The target is an integrase DNA-binding domain-containing protein from Pseudomonadota, and the sequence may cover just one domain of it. The site spans several strands, neighboring loops and a short helical stretch near the C-terminus.

Target sequence: MMVPPMALTDLKVKNLKPKGKPYKVSDFDGLFVSVQPNGSKLFRFKYRLNGKEGLLSFGKYPAVSLLKVR

The binder is a 123-residue nanobody that starts as: QVQLVESGGGLVQAGGSLRLSCAASESISSFFYIGWFRQAPGPEREFVATIFWRIGFTYYRNSVKGRFTISRDNAKNTVYLQMNNMKPEDTAVYYCAAATGGGGLGEVSYDYWGQGTQVTVSS

Structure prediction before any mutation:
């Protein structure tokens, strides 16, 4: 049985733990959470424009939530 | 089914202001982002600005930052583009566009498009 295309939940974001290096956890459609070694969780959006990739930063969890960015 | 209708275009003197409106025929709460493109003489529509509907995050092309402001009115299902300190190079047909999914900010990522409104800036 296939899992729904939305990879993240609010609970999963809350429970992401820092590691020694920055890491990403993807949601759907270019949205992801970047987890920093200091524990910061940043919502970001990867996009293409004019054949080039770009990156937007929506802000930090929990002031910015998964429901708000979707 | 979803229709976007632009209004507010016209003739304005350089240094002047115009406000464009984009009214949606249905509630736009299901859209991820809504933005503006423009087409002057040239091969493609140029990205101008977008607003991520729920979070209110805005993003602008560099040449319009500080002069243009995109905003939304949830109750009216309407997005606005306030254009201040306008320049002759802002002359174009302006198109409103909406995206239900993400993946990009280029025109191919927008699912719905308006018919456009002409903006002309005279010197």

Numbering runs sequentially along each chain rather than by an antibody scheme. Every structure and outcome here is a computed prediction, not a laboratory measurement. Each variant is built on and compared with the reference, the best design so far, which at first is the starting nanobody.

What happens with G106L, in the binder's CDR3? The variant is a much poorer predicted binder. G106 forms a backbone hydrogen bond with target R48, but with leucine the complex cannot be placed reliably. A branched, greasy side chain may fit badly where the two backbones meet.

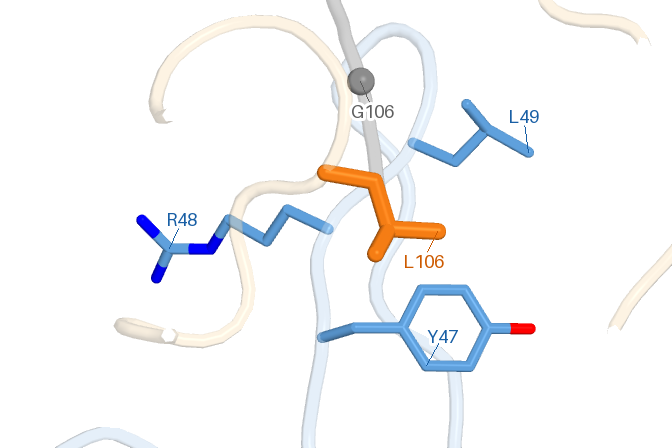
G106L beside target Y47, R48 and L49, with the old side chain in gray, the new one in orange and target residues in blue. Here and below, any dashes link polar atoms that lie close in one sampled model; the text goes by what most predictions agree on, which may be fewer bonds.

How does G103T, in the same loop, compare? Predicted binding is about the same, so the reference stays. The glycine's backbone hydrogen bond to target D29 gives way to packing against D29 and a backbone bond with target R48, apparently an even trade.

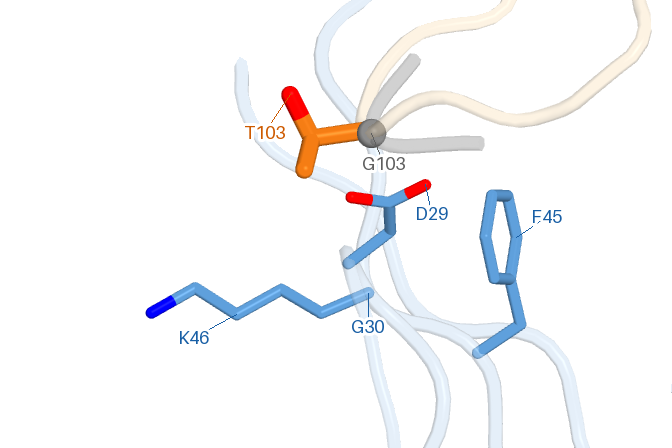
G103T with target D29, G30, F45 and K46.

What about the neighboring substitution, G102L? It gives a poorer predicted binder. G102 only grazes target D29 and F45, and leucine could in principle add hydrophobic contact there. The variant has no dependable modelled arrangement, however, so contacts cannot explain the loss.

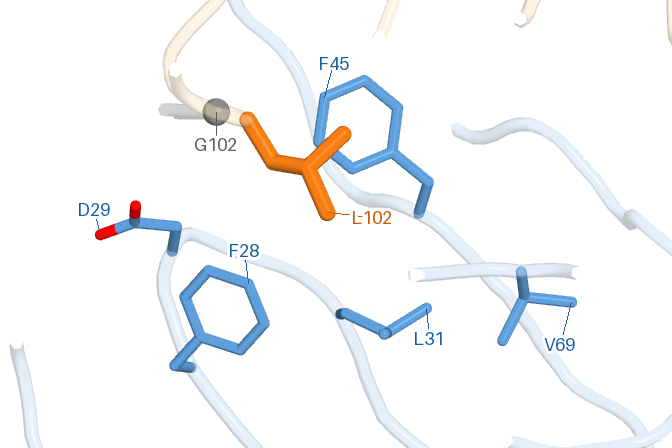
G102L with target F28, D29, L31, F45 and V69.

How does R54W+I55E+G102H+L105Y fare? This is a much poorer predicted binder, with no trustworthy placement. In the reference, CDR2's R54 lies against target K68 and R70, I55 against F58, V64, K68 and V69, and CDR3's L105 against F45 and Y47. Putting a charge into I55's largely hydrophobic surroundings is a plausible cost, though none of the four substitutions is isolated.

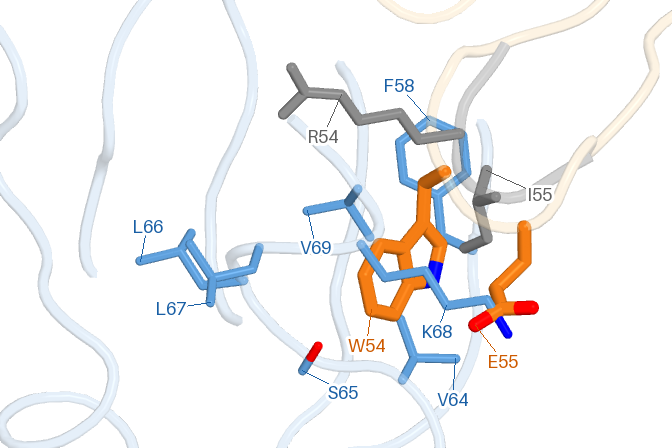
R54W and I55E, laid onto the reference's pose, with target F58, V64 and S65 through V69.

What does F32E+G102L+G103T+G106D do? The result is a poorer predicted binder. CDR1's F32 rests against target R70, and glutamate might be expected to pair with that arginine. The model finds no convincing complex to support this, and the three CDR3 substitutions make the cause hard to assign.

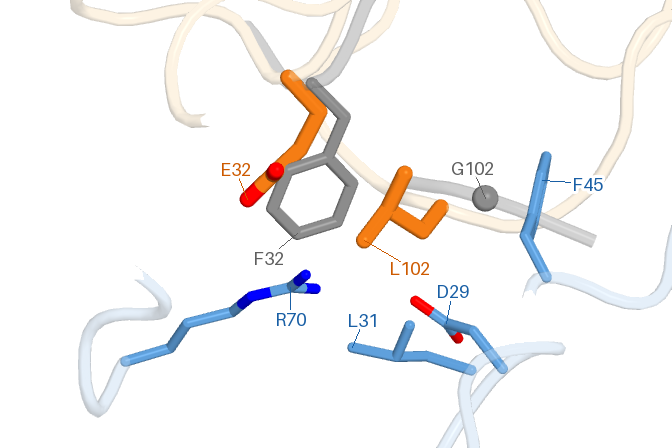
G102L and F32E with target D29, L31, F45 and R70.

What if the only substitution is R54E? Again the predicted binder is poorer. R54 packs against target K68 and R70 and hydrogen-bonds to the R70 backbone, while the glutamate variant has no clear docking position. Arginine's reach and hydrogen-bond donors may matter more here than a charge opposite to the target's.

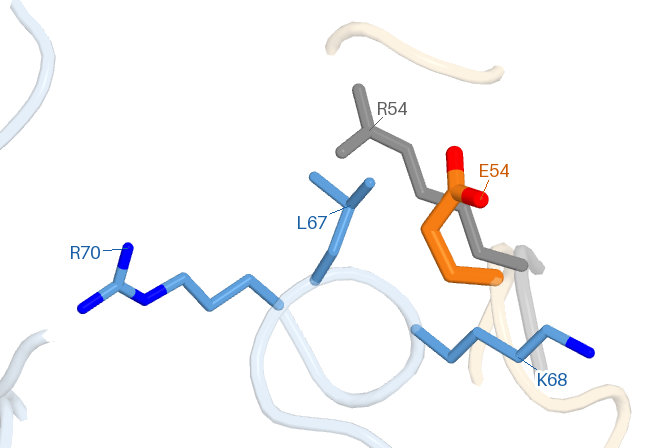
R54E with target L67, K68 and R70.

How does G101R+G102L+G103T+G106D compare? It is a better predicted binder and becomes the reference. Where G101 scarcely reached target D29, R101 forms a salt bridge with it and also touches P4. L102 nestles against target F28, L31 and F45, and its backbone hydrogen-bonds to D29 and G30. T103 packs against D29, while D106 keeps the backbone bond with target R48 and adds contacts with L49 and N50. Binder L105 gains target L49, although I55 loses V69.

The other three substitutions did worse alongside F32E, so R101 may anchor the loop in a way that lets L102 fit. That remains an inference, because the two variants also differ at position 32.

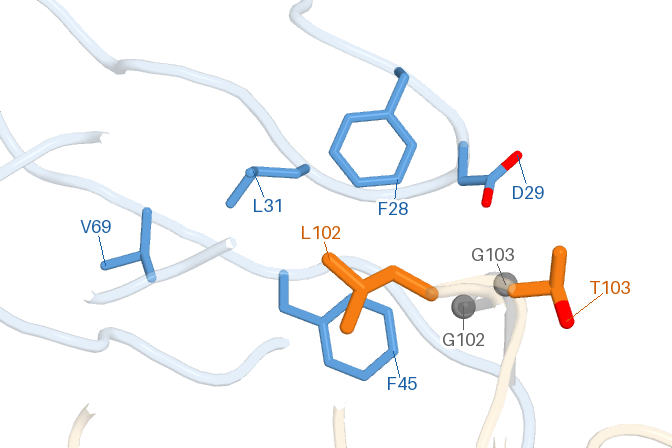
G102L and G103T with target F28, D29, L31, F45 and V69.

What follows from F52I+R54L+F57L+Y59I, all in CDR2? The variant is a much poorer predicted binder, and its position on the target is unresolved. In the reference, F52 covers target F45, L56 and F58, F57 lies on L56 and F58, and Y59 hydrogen-bonds to Y47. Aliphatic replacements stay hydrophobic but give up the flat rings and the side-chain hydrogen bonds of Y59 and R54, any of which could matter.

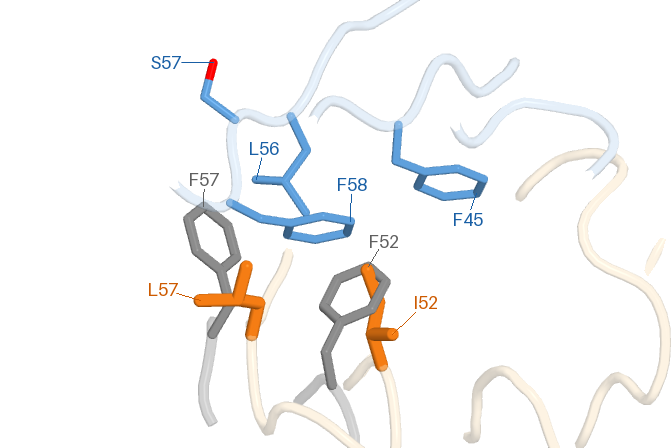
F52I and F57L with target F45, L56, S57 and F58.

What is the effect of F32K, in CDR1? It yields a better predicted binder and is carried forward. F32 touched target F28 and R70, whereas lysine keeps only R70. Binder L102 also loses its F28 contact and its hydrogen bond to D29. These contacts do not explain the gain.

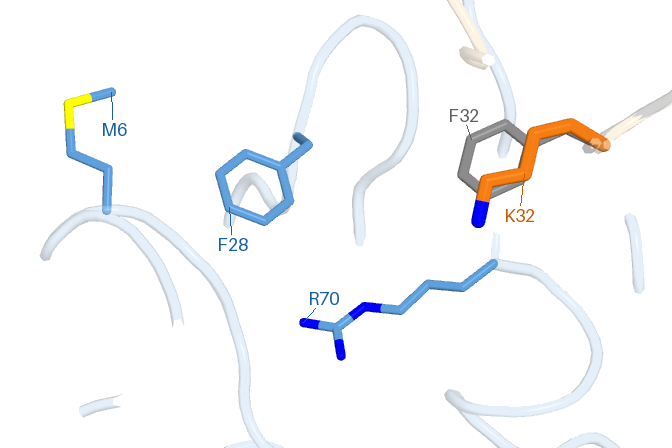
F32K with target M6, F28 and R70.

Where does F52V+I55Q+Y59W+L105D land? It is a much poorer predicted binder, for which no reliable complex emerges. All four original residues pack against hydrophobic parts of the target. Shrinking F52, making I55 polar, removing Y59's hydroxyl and placing a charge against target F45, Y47 and L49 could each contribute.

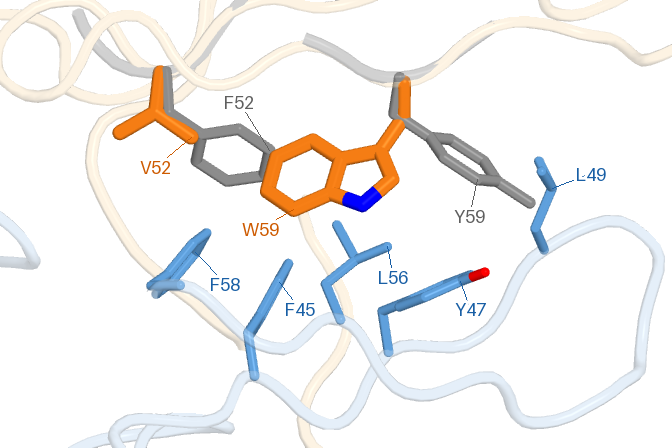
Y59W and F52V, laid onto the reference's pose, with target F45, Y47, L49, L56 and F58.

What does I55R do by itself? It makes a much poorer predicted binder. Isoleucine contacts target F58, V64 and K68, but arginine retains only V64, and binder L102 loses target L31. This spot seems to need a compact hydrophobic side chain, and a positive charge near K68 may add to the penalty.

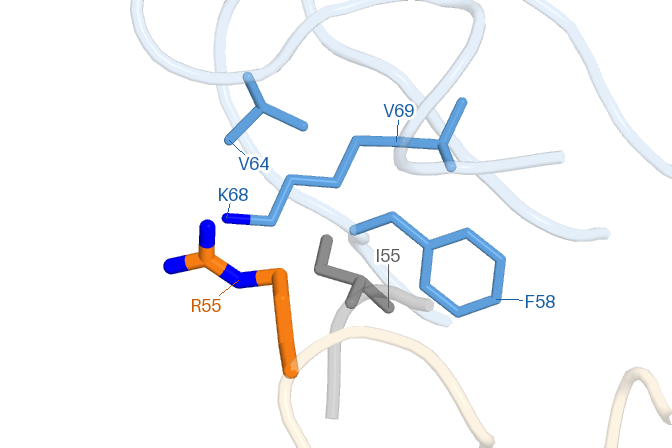
I55R with target F58, V64, K68 and V69.

Does T103S make a difference? The variant is about as good a predicted binder as the reference, which keeps threonine. T103 packs against target D29, while serine merely brushes D29 and F45. As with the earlier exchange of glycine for threonine, this side chain appears to contribute little.

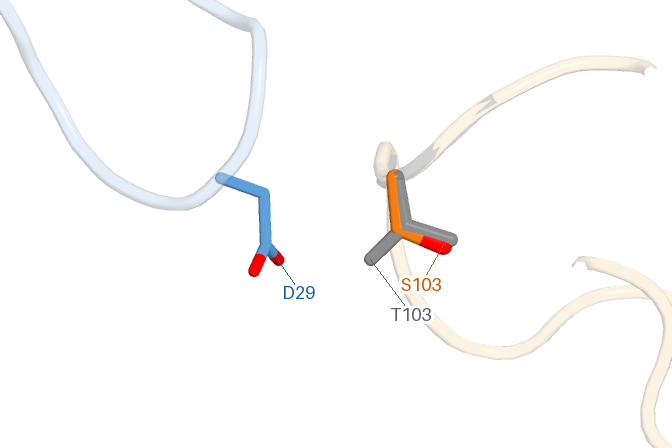
T103S with target D29.

What about W53I, in CDR2? This variant is a better predicted binder and becomes the reference. Neither tryptophan nor isoleucine makes lasting contact with the target, so direct contacts offer no explanation. An indirect effect on the loop holding binder F52, R54 and I55 is possible.

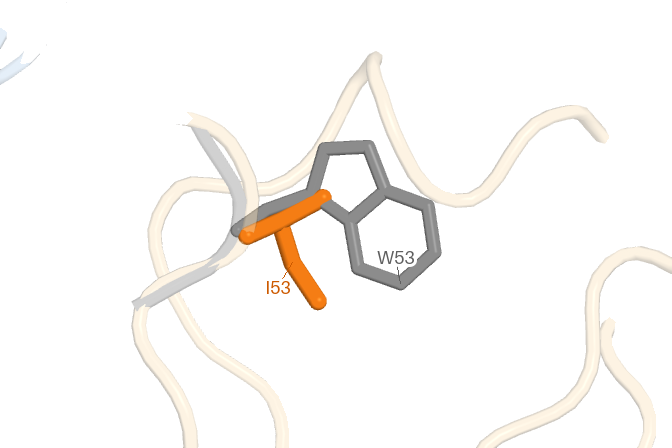
W53I, with no target residue close enough to be drawn.

How does F57H+Y59H+T103S+L105F turn out? A much poorer predicted binder results, even though many contacts survive. H57 still meets target L56 and F58, H59 keeps the hydrogen bond to Y47 but no longer packs against it, S103 leaves D29, and F105 adds L56. Elsewhere, R101 loses its packing against target D29, and L102 and D106 lose their backbone bonds with G30 and R48. The larger F105 may displace CDR3, but the more polar histidines could also be responsible.

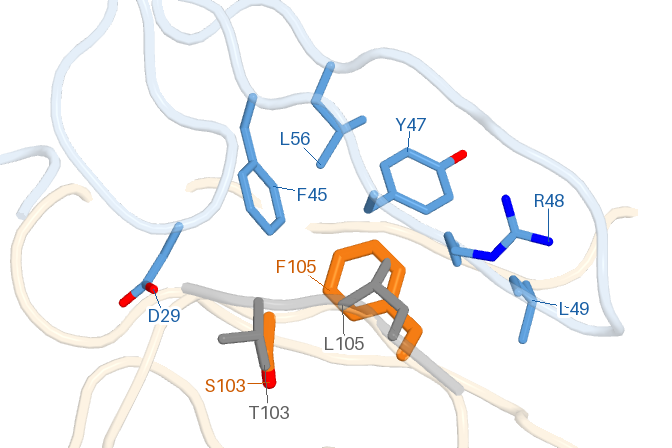
L105F and T103S with target D29, F45, Y47, R48, L49 and L56.

What comes of F52Y+R54L+L102R+L105D? The predicted binder is much poorer, and the model cannot settle on how it sits. In the reference, L102 lies against target L31 and F45, and L105 against F45, Y47 and L49, so two charges land on a hydrophobic surface. F52Y adds a hydroxyl there, and leucine cannot supply R54's side-chain hydrogen bond, now to the target L67 backbone. Their separate effects are unknown.

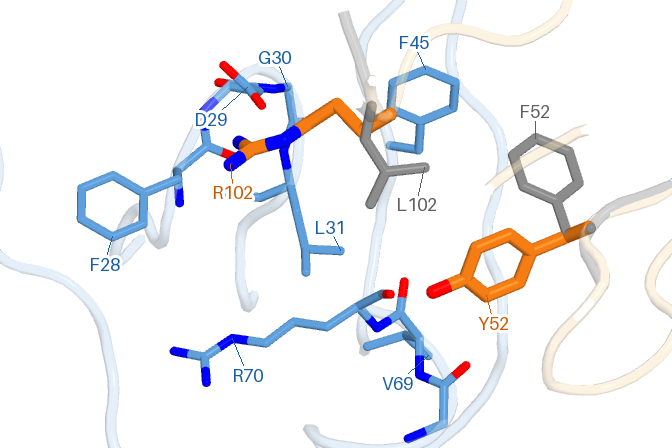
L102R and F52Y, laid onto the reference's pose, with target F28 through L31, F45, K68, V69 and R70.

How does R54I+I55V+F57I+L102S compare? It too is a much poorer predicted binder. I54 keeps target K68 but loses the bond to L67, V55 trades V64 for V69, I57 loses L56, and S102 loses L31. Binder R101 also stops packing against target D29. Four smaller side chains probably leave the interface less well filled.

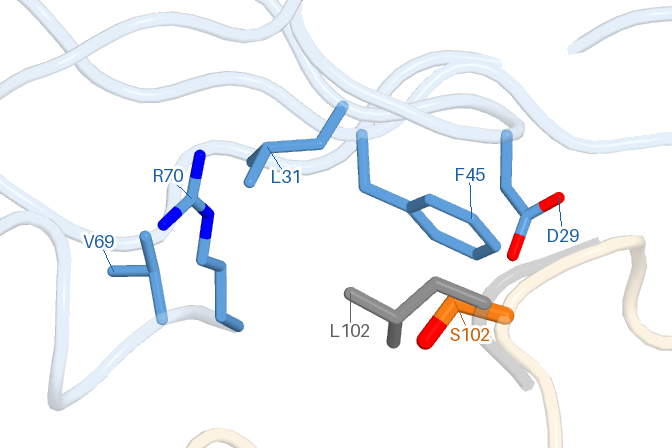
L102S with target D29, L31, F45, V69 and R70.

The best design overall carries F32K+W53I+G101R+G102L+G103T+G106D. It is a much better predicted binder than the starting nanobody, though its modelled interface is only moderately confident.

Final sequence: QVQLVESGGGLVQAGGSLRLSCAASESISSFKYIGWFRQAPGPEREFVATIFIRIGFTYYRNSVKGRFTISRDNAKNTVYLQMNNMKPEDTAVYYCAAATRLTGLDEVSYDYWGQGTQVTVSS

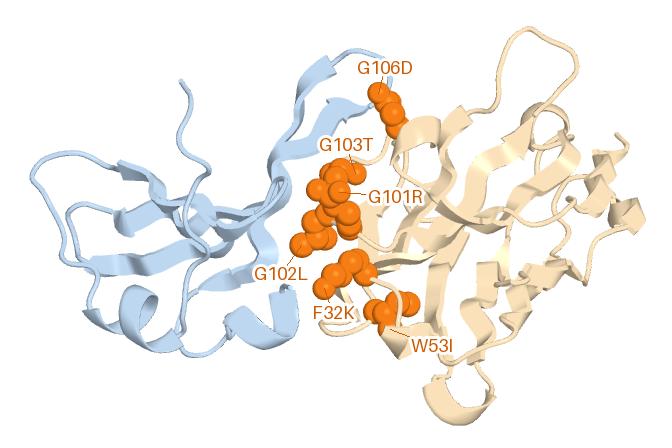
The final complex, with the target in pale blue, the binder in pale orange and side chains that differ from the start as orange spheres.

For this target, the predictions favor hydrophobic cover over L31, F45, Y47, L49, L56, F58 and V64. The binder supplies it through aromatic F52, F57 and Y59, aliphatic I55, L102 and L105, and framework F47. Of these, only position 55 shows a loss when replaced alone, and L102 is favored only together with the other CDR3 substitutions.

Around that patch, the predictions favor binder R101 paired with target D29, R54 reaching the backbone near the target's C-terminus, and Y59 hydrogen-bonded to target Y47. Binder positions 102, 105 and 106 provide backbone bonds to target G30 and R48. Lysine at 32 and isoleucine at 53 are preferred for unclear reasons, while 103 tolerates small side chains. The predictions argue against arginine at 55, glutamate at 54, leucine at 106, and combinations that shrink the hydrophobic side chains or put charges in their place.